# Side-chain substitutions in a minibinder against DsrE

The starting design was an 81-residue minibinder directed at the sulfur reduction protein DsrE from an unclassified Candidatus Bathyarchaeota archaeon.

Target sequence: MHFLFIISNPRLLIHLLGIAQASKEREHEVTIFFNEESVKLLLDHSALRGLEADMLACVTACEYSGIQEKDFVDGARMTSLGEVITIMEEADRTLFLG

Starting binder: GMTLREAYDRTLDFVEDNPDQLPIIISPPEEEDPALARRRRFRRELVAAAAKSSPERARRIARRMRSRRLPESLRRFLARQ

Predicted starting complex, target first:
Amino acid sequence: MHFLFIISNPRLLIHLLGIAQASKEREHEVTIFFNEESVKLLLDHSALRGLEADMLACVTACEYSGIQEKDFVDGARMTSLGEVITIMEEADRTLFLG
Amino acid sequence: GMTLREAYDRTLDFVEDNPDQLPIIISPPEEEDPALARRRRFRRELVAAAAKSSPERARRIARRMRSRRLPESLRRFLARQ
């Protein structure tokens, strides 16, 4: 399956990592959208090491926080809610980590 | 008792068995209201963005953003971590 995870509370990182890993072991495709304060997690290269997922960040949250895409973990990129809507429509499941 | 790995596996079982649902993982109990507020804000933003395409897309997104609770024991276990 293709899963979309949305994380808005950075304190849930440990659950994000554990559920994403378990999803990959079930051979699901995982996309993670980092929203609000959670966009700061993408600056923490060691905390996200080994995470196998497409990683997307809310462009508005990054602009508000002064975060630049060049400082993200490798492979992460900014996106808009328009793209997130398209991904959500195509995904088999969505999980909210609030 | 339950391990974190077991809790994640049960979470995935629930997510896989429940199409068109938005399961919520919540921080400690004092954070439940903020978590619901974050979800409502995100839903509002997605619906507004979808409405730029059409009212029909906005209605479909609003329906997909309906939430369903994880089983109670699983919710409590994850919230304590």

The binder's first helix lay along the target's His15–Arg26 stretch, and its single strand paired with the target's Phe96. Its second and third helices covered the target's Leu81–Glu89 segment. All structures and effects described here came from computation, not experiment.

Each mutant was made from, and compared with, the best design so far, called the working design. Substituted residues always belong to the binder, and the partners they contact to the target.

## Histidine in place of Arg5, arginine of Ile24, asparagine of Arg60, glutamate of Arg64

Arg5 formed a salt bridge with target Glu25, and Arg64 hydrogen-bonded to the Met88 and Ala91 backbone. Ile24 and Arg60 made only marginal contacts. Predicted affinity fell sharply. Arg24 lay against Phe96 and Gly98, but the salt bridge and both hydrogen bonds disappeared, probably outweighing that gain.

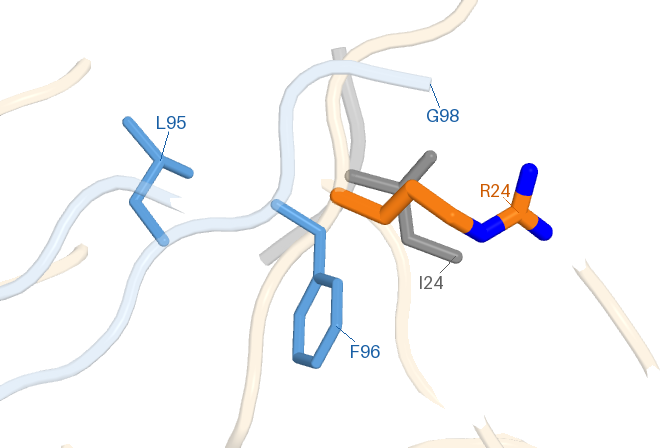
Arginine in place of Ile24 near target Leu95, Phe96 and Gly98, with the old side chain gray, the new one orange and target residues blue. These views use one predicted model apiece and draw its polar contacts as dashes; the text follows the consensus of the predictions, so the two can differ.

## Tyrosine in place of Leu12, proline of Ile25, isoleucine of Arg39, glutamine of Ala50

Leu12 nestled among target Phe3, Ile19, Ala22, Ser23 and Arg26. Ile25 paired with the Phe96 backbone, Arg39 leaned on Phe96, and Ala50 grazed Ile85. This mutant was predicted to bind far more weakly. Tyr12 reached His28 but left Ile19. Proline, lacking an amide hydrogen, no longer paired with Phe96, one plausible cause.

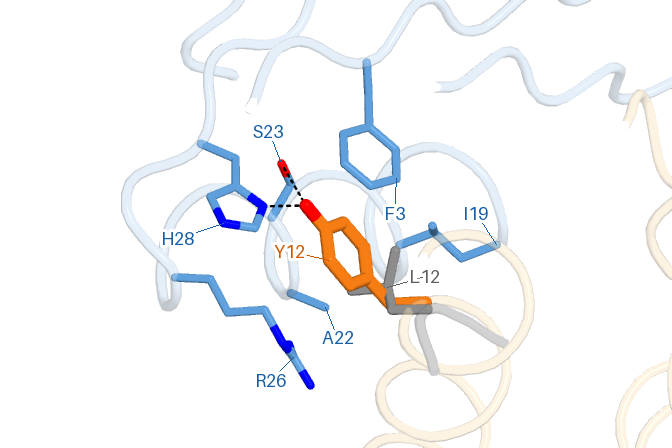
Tyrosine in place of Leu12, with target Phe3, Ile19, Ala22, Ser23, Arg26 and His28.

## Glutamate in place of Leu46

Leu46 rested on the target's Leu81, Ile85 and Met88. The substitution was expected to hurt binding. Glu46 retained only the latter two, and neighboring binder residues lost contacts with both, suggesting that this nonpolar patch accommodated a carboxylate poorly.

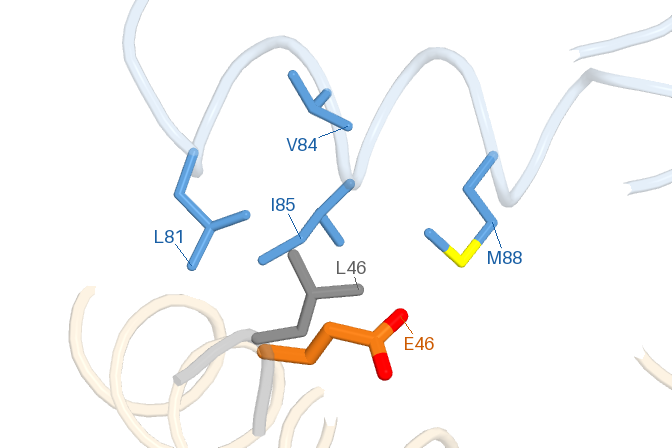
Glutamate in place of Leu46, with target Leu81, Val84, Ile85 and Met88.

## Glutamate in place of Ala49

Ala49 only brushed target Leu81 and Ile85. Predicted affinity rose, and this mutant became the working design. Glu49 lay against Leu81, Gly82 and Ile85 without forming a salt bridge, so its extra length probably mattered more than its charge.

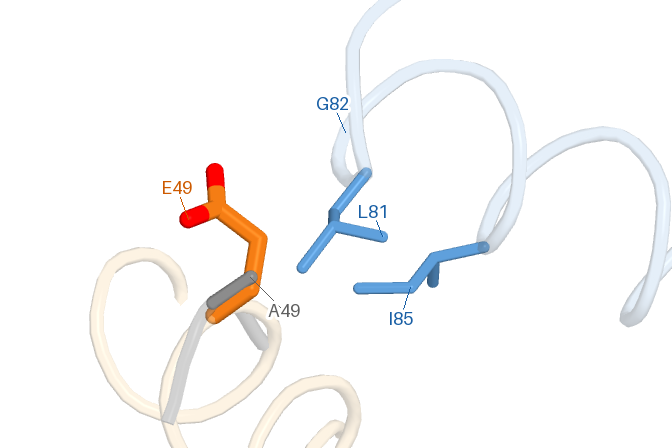
Glutamate in place of Ala49, with target Leu81, Gly82 and Ile85.

## Leucine in place of Arg39

Arg39 leaned on target Phe96. Predicted affinity was essentially unchanged, and the substitution was set aside. Leucine made the same contact, implying that the positive charge was dispensable.

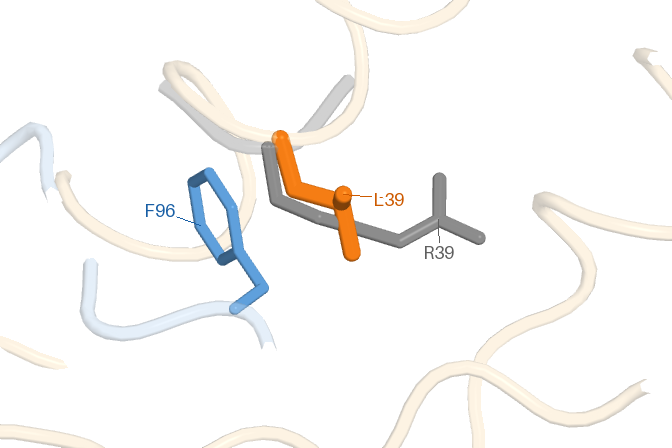
Leucine in place of Arg39 beside target Phe96.

## Isoleucine in place of Arg5, arginine of Tyr8, aspartate of Leu22, isoleucine of Phe42

Arg5 bridged to target Glu25, while Tyr8 covered His15, Gly18 and Ile19 and hydrogen-bonded to Ile14 and His15. Leu22 lay along Thr94–Phe96, and Phe42 met Ile6, Phe33 and Asn35. The combination was predicted to destabilize the complex severely. Asp22 gained a salt bridge with Arg93, but Ile5 disengaged, Arg8 lost His15 and Ile42 kept only glancing contacts. The cost was probably shared.

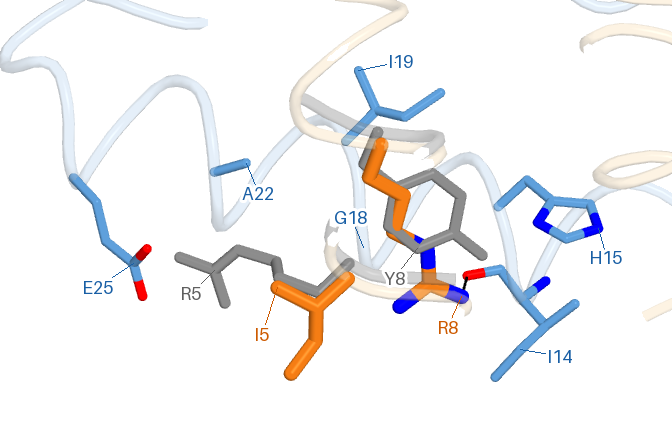
Arginine in place of Tyr8 and isoleucine in place of Arg5, with target Ile14, His15, Gly18, Ile19, Ala22 and Glu25.

## Lysine in place of Arg5, methionine of Leu22, tyrosine of Arg57, threonine of Leu78

Arg5 paired with target Glu25, Leu22 covered Thr94–Phe96, Arg57 bonded to Thr86 and Glu89, and Leu78 held His15. Predicted affinity decreased. Lys5 and Met22 preserved their predecessors' contacts, so suspicion fell on Tyr57, which lost the polar bonds, and Thr78, which released His15.

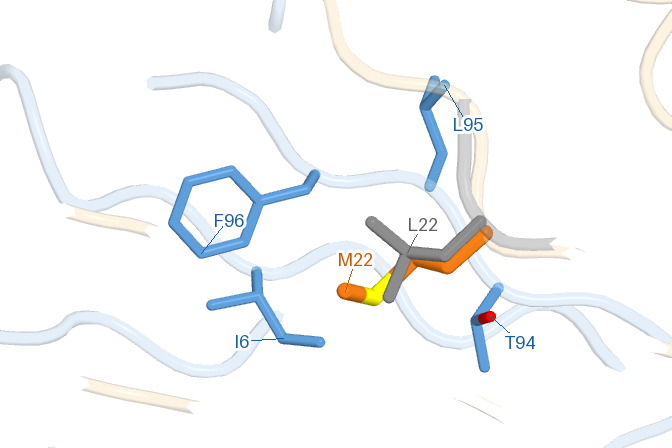
Methionine in place of Leu22, with target Ile6, Thr94, Leu95 and Phe96.

## Aspartate in place of Pro19

Pro19, in the loop before the binder's strand, sat against target Arg93. Binding was predicted to weaken. Asp19 formed a salt bridge with Arg93, but the strand's pairing with Phe96 shifted from binder Pro23 to Ile24, and Leu22 lost contacts. Proline's rigidity may have kept the strand in register.

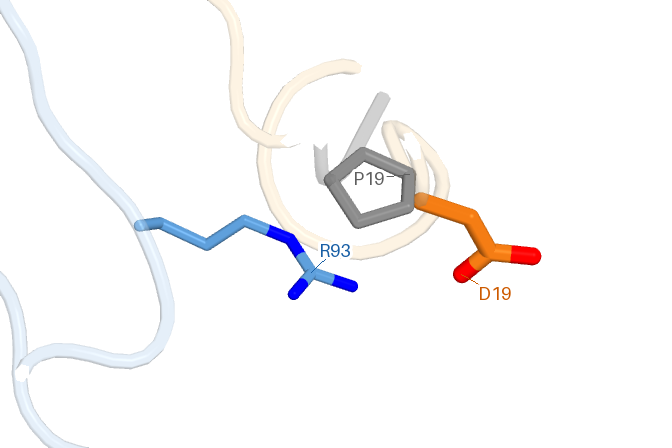
Aspartate in place of Pro19 beside target Arg93.

## Glutamine in place of Glu45

Glu45 scarcely reached target Leu81. The substitution made no appreciable difference to predicted affinity and was not kept. Gln45 remained equally peripheral, which probably made the charge unimportant.

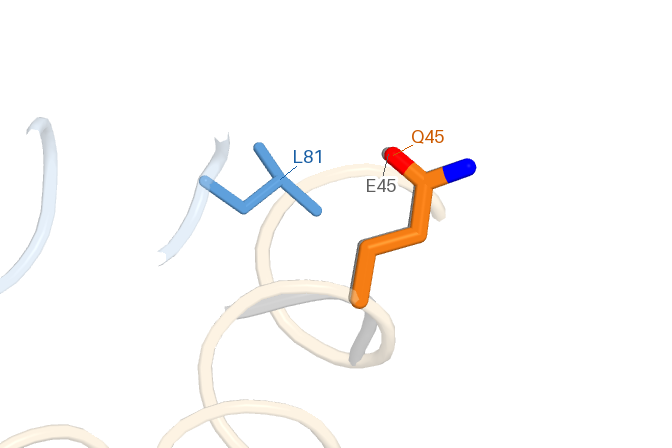
Glutamine in place of Glu45 near target Leu81.

## Asparagine in place of Gln81

The binder's terminal Gln81 rested on target His15. Predicted affinity held steady, leaving the working design as it was. The shorter Asn81 merely skimmed Ile14 and His15, so the original contact apparently contributed little.

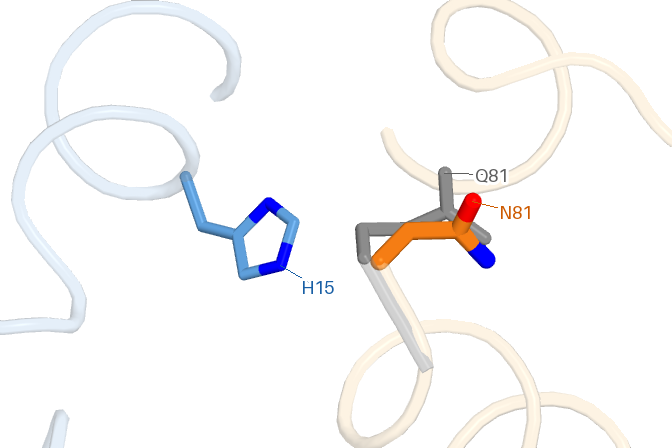
Asparagine in place of Gln81 near target His15.

## Leucine in place of Asp9, tyrosine of Glu16, asparagine of Glu45, tyrosine of Arg64

Asp9 and Glu16 both formed salt bridges with target Arg26, and Glu16 also bonded to His28 and Arg93. Glu45 grazed Leu81, and Arg64 bonded to the Met88 and Ala91 backbone. Together the substitutions were expected to hurt binding. Tyr16 reached Met1 and Tyr64 bonded to Thr94, which probably could not compensate for losing both bridges to Arg26.

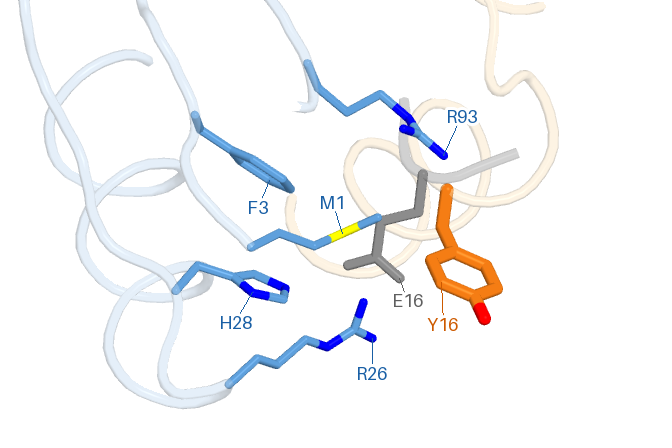
Tyrosine in place of Glu16, with target Met1, Phe3, Arg26, His28 and Arg93.

## Leucine in place of Phe42

Phe42 contacted target Ile6, Phe33 and Asn35. The mutant was predicted to bind about as tightly as the working design and was not adopted. Leu42 settled against Ile6 and Phe96, suggesting that this site did not require an aromatic ring.

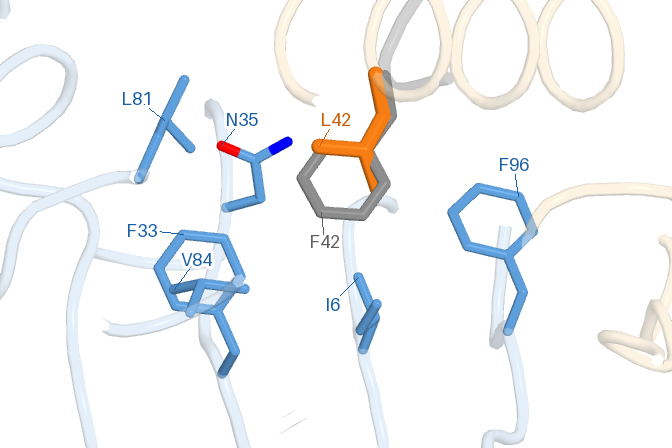
Leucine in place of Phe42, with target Ile6, Phe33, Asn35, Leu81, Val84 and Phe96.

## Valine in place of Leu12, leucine of Pro19, glutamate of Pro28, valine of Ala35

Leu12 touched target Phe3, Ile19, Ala22 and Arg26, and Pro19 touched Arg93. Pro28 and Ala35 were peripheral. Predicted affinity fell. Val12 reached neither Phe3 nor Ile19, and Leu19 drew away from Arg93. As with Asp19, binder Pro23 stopped pairing with Phe96. Either the smaller side chain or the altered loop could have been responsible.

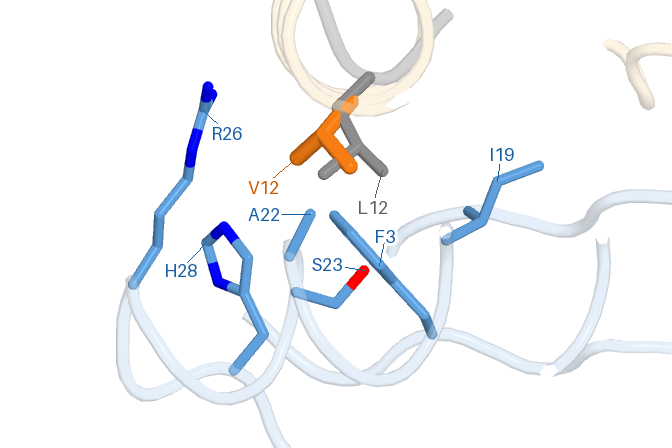
Valine in place of Leu12, with target Phe3, Ile19, Ala22, Ser23, Arg26 and His28.

## Arginine in place of Asn18, glycine of Leu22, leucine of Arg38, isoleucine of Arg41

Asn18 grazed target Arg93, Leu22 covered Thr94–Phe96, Arg38 engaged Ser8 and Gly98, and Arg41 paired with Glu36. The set was predicted to destabilize the complex. Arg18 added a backbone hydrogen bond to Arg93, but the other three positions largely let go, likely too great a loss to offset.

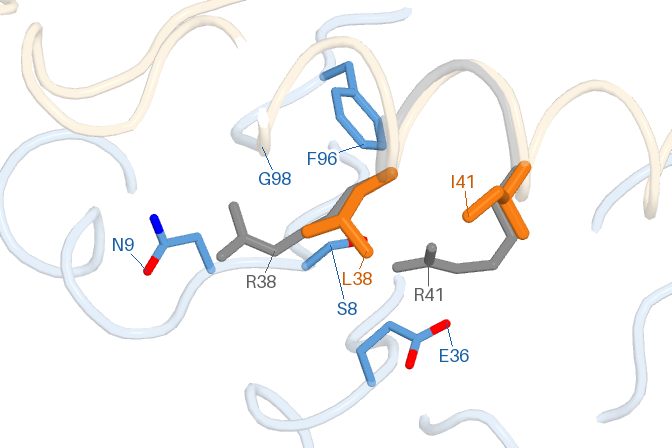
Leucine in place of Arg38 and isoleucine in place of Arg41, with target Ser8, Asn9, Glu36, Phe96 and Gly98.

## Lysine in place of Leu12

Leu12 occupied the hollow formed by target Phe3, Ile19, Ala22 and Arg26. Predicted affinity decreased. Like tyrosine and valine, lysine missed Ile19, and binder Ile25 also lost its pairing with Phe96. Leucine's shape seemed to fit best, and a positive charge beside Arg26 may have added a penalty.

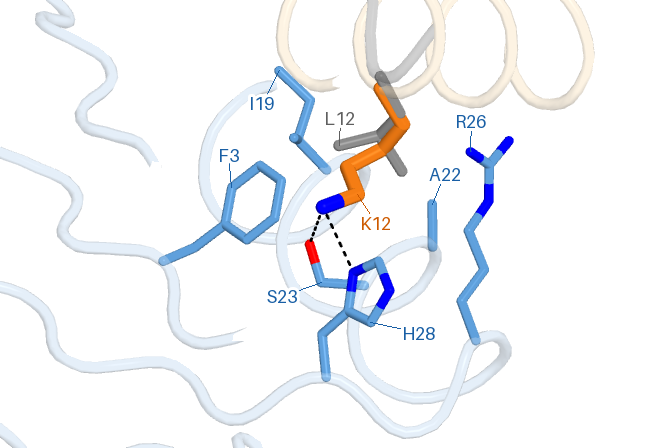
Lysine in place of Leu12, with target Phe3, Ile19, Ala22, Ser23, Arg26 and His28.

## Phenylalanine in place of Tyr8, leucine of Ile25, valine of Glu49, alanine of Leu78

Tyr8 hydrogen-bonded to target Ile14 and His15, Ile25 paired with Phe96, Glu49 covered Leu81, Gly82 and Ile85, and Leu78 held His15. Weaker binding was predicted. Phe8 kept the ring contacts but neither hydrogen bond. Leu25 touched Phe96 without backbone pairing, Val49 missed Gly82, and Ala78 hardly reached His15. These small losses probably accumulated.

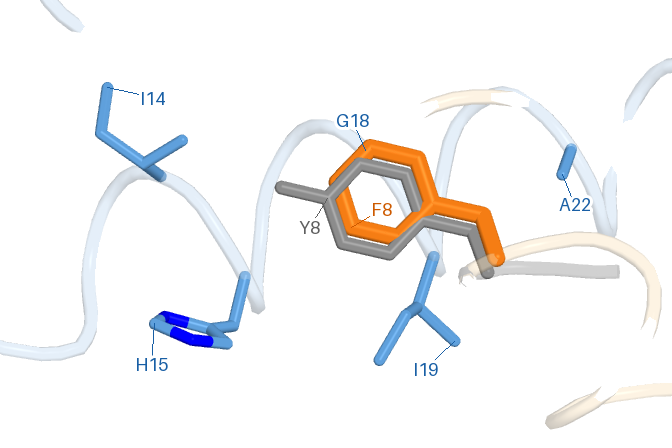
Phenylalanine in place of Tyr8, with target Ile14, His15, Gly18, Ile19 and Ala22.

## Lysine in place of Ile61

Ile61, on the third helix, pressed against target Ile85 and Glu89. Predicted affinity fell steeply. Lys61 found no lasting partner despite the acidic Glu89, and contacts along the binder's strand rearranged. The nonpolar side chain may have helped to seat the whole binder.

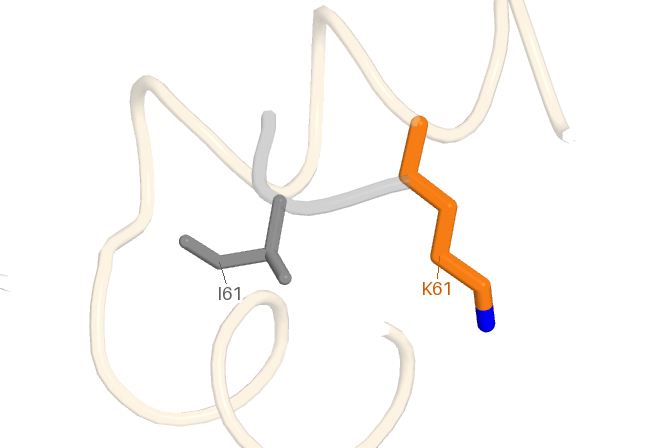
Lysine in place of Ile61, with the old binder laid onto the new pose and no target residue close enough to draw.

## Methionine in place of Leu4, arginine of Tyr8, glutamate of Val15, aspartate of Glu16

Leu4 skimmed target His15, Tyr8 spanned Ile14–Ile19, Val15 held Arg93, and Glu16 linked Arg26, His28 and Arg93. This mutant was predicted to bind much more weakly. Met4 stayed marginal, Arg8 kept only Gly18, Glu15 hardly met Arg93, and the shorter Asp16 disengaged. The first helix had apparently lost much of its grip.

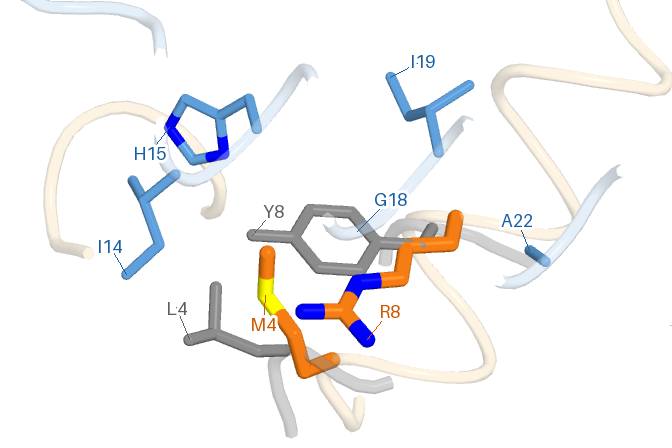
Arginine in place of Tyr8 and methionine in place of Leu4, with target Ile14, His15, Gly18, Ile19 and Ala22.

## Leucine in place of Ile25, leucine of Arg39, lysine of Arg41, glutamine of Glu45

Ile25 paired with target Phe96 and touched Leu97, Arg39 leaned on Phe96, Arg41 bridged to Glu36, and Glu45 grazed Leu81. Predicted affinity increased, and all four substitutions were carried forward. Leu25 reached His15 and made backbone hydrogen bonds with both Phe96 and Gly98, whereas Lys41 lost the bridge. Leu39 and Gln45 had each been neutral alone, making extended strand pairing a plausible explanation. However, Leu25 was never tested alone and had not paired this way in the earlier combination.

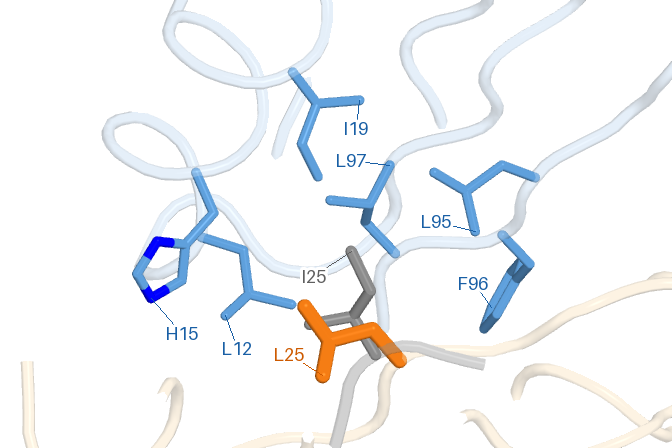
Leucine in place of Ile25, with target Leu12, His15, Ile19, Leu95, Phe96 and Leu97.

## What the target wants from a binder

The best design overall carried Leu25, Leu39, Lys41, Gln45 and Glu49. It had a confidently modelled interface and was predicted to bind far more tightly than the starting design.

Final binder: GMTLREAYDRTLDFVEDNPDQLPILISPPEEEDPALARLRKFRRQLVAEAAKSSPERARRIARRMRSRRLPESLRRFLARQ

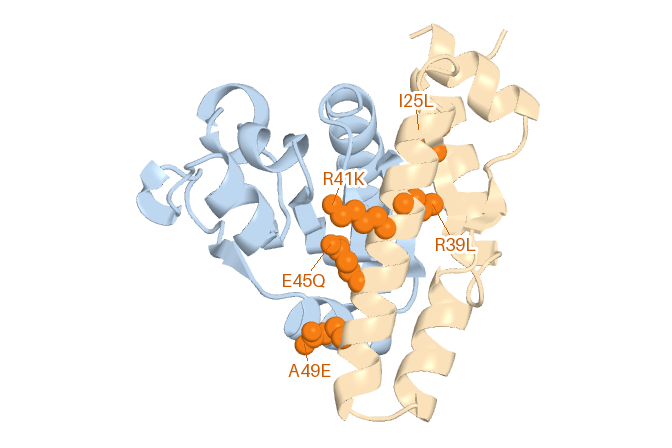
The final complex, with the target pale blue, the binder pale orange and side chains that differ from the start as orange spheres.

The predictions favored nonpolar side chains at three binder positions: leucine at 12 against target Phe3 and Ile19, and leucine at 46 and isoleucine at 61 around Ile85. Position 49 benefited from glutamate's reach across Leu81, Gly82 and Ile85. Proline suited position 19, ahead of a strand paired with the target's Phe96 and Gly98.

Evidence from combined substitutions, which was less certain, favored binder Tyr8 and Leu78 at target His15, acids at 9 and 16 facing Arg26, and leucine at 22 and 25. Binder positions 39, 42, 45 and 81 tolerated the single replacements tried.

The predictions argued against charges at binder positions 12, 46 and 61, and against gaining a salt bridge at the expense of strand pairing.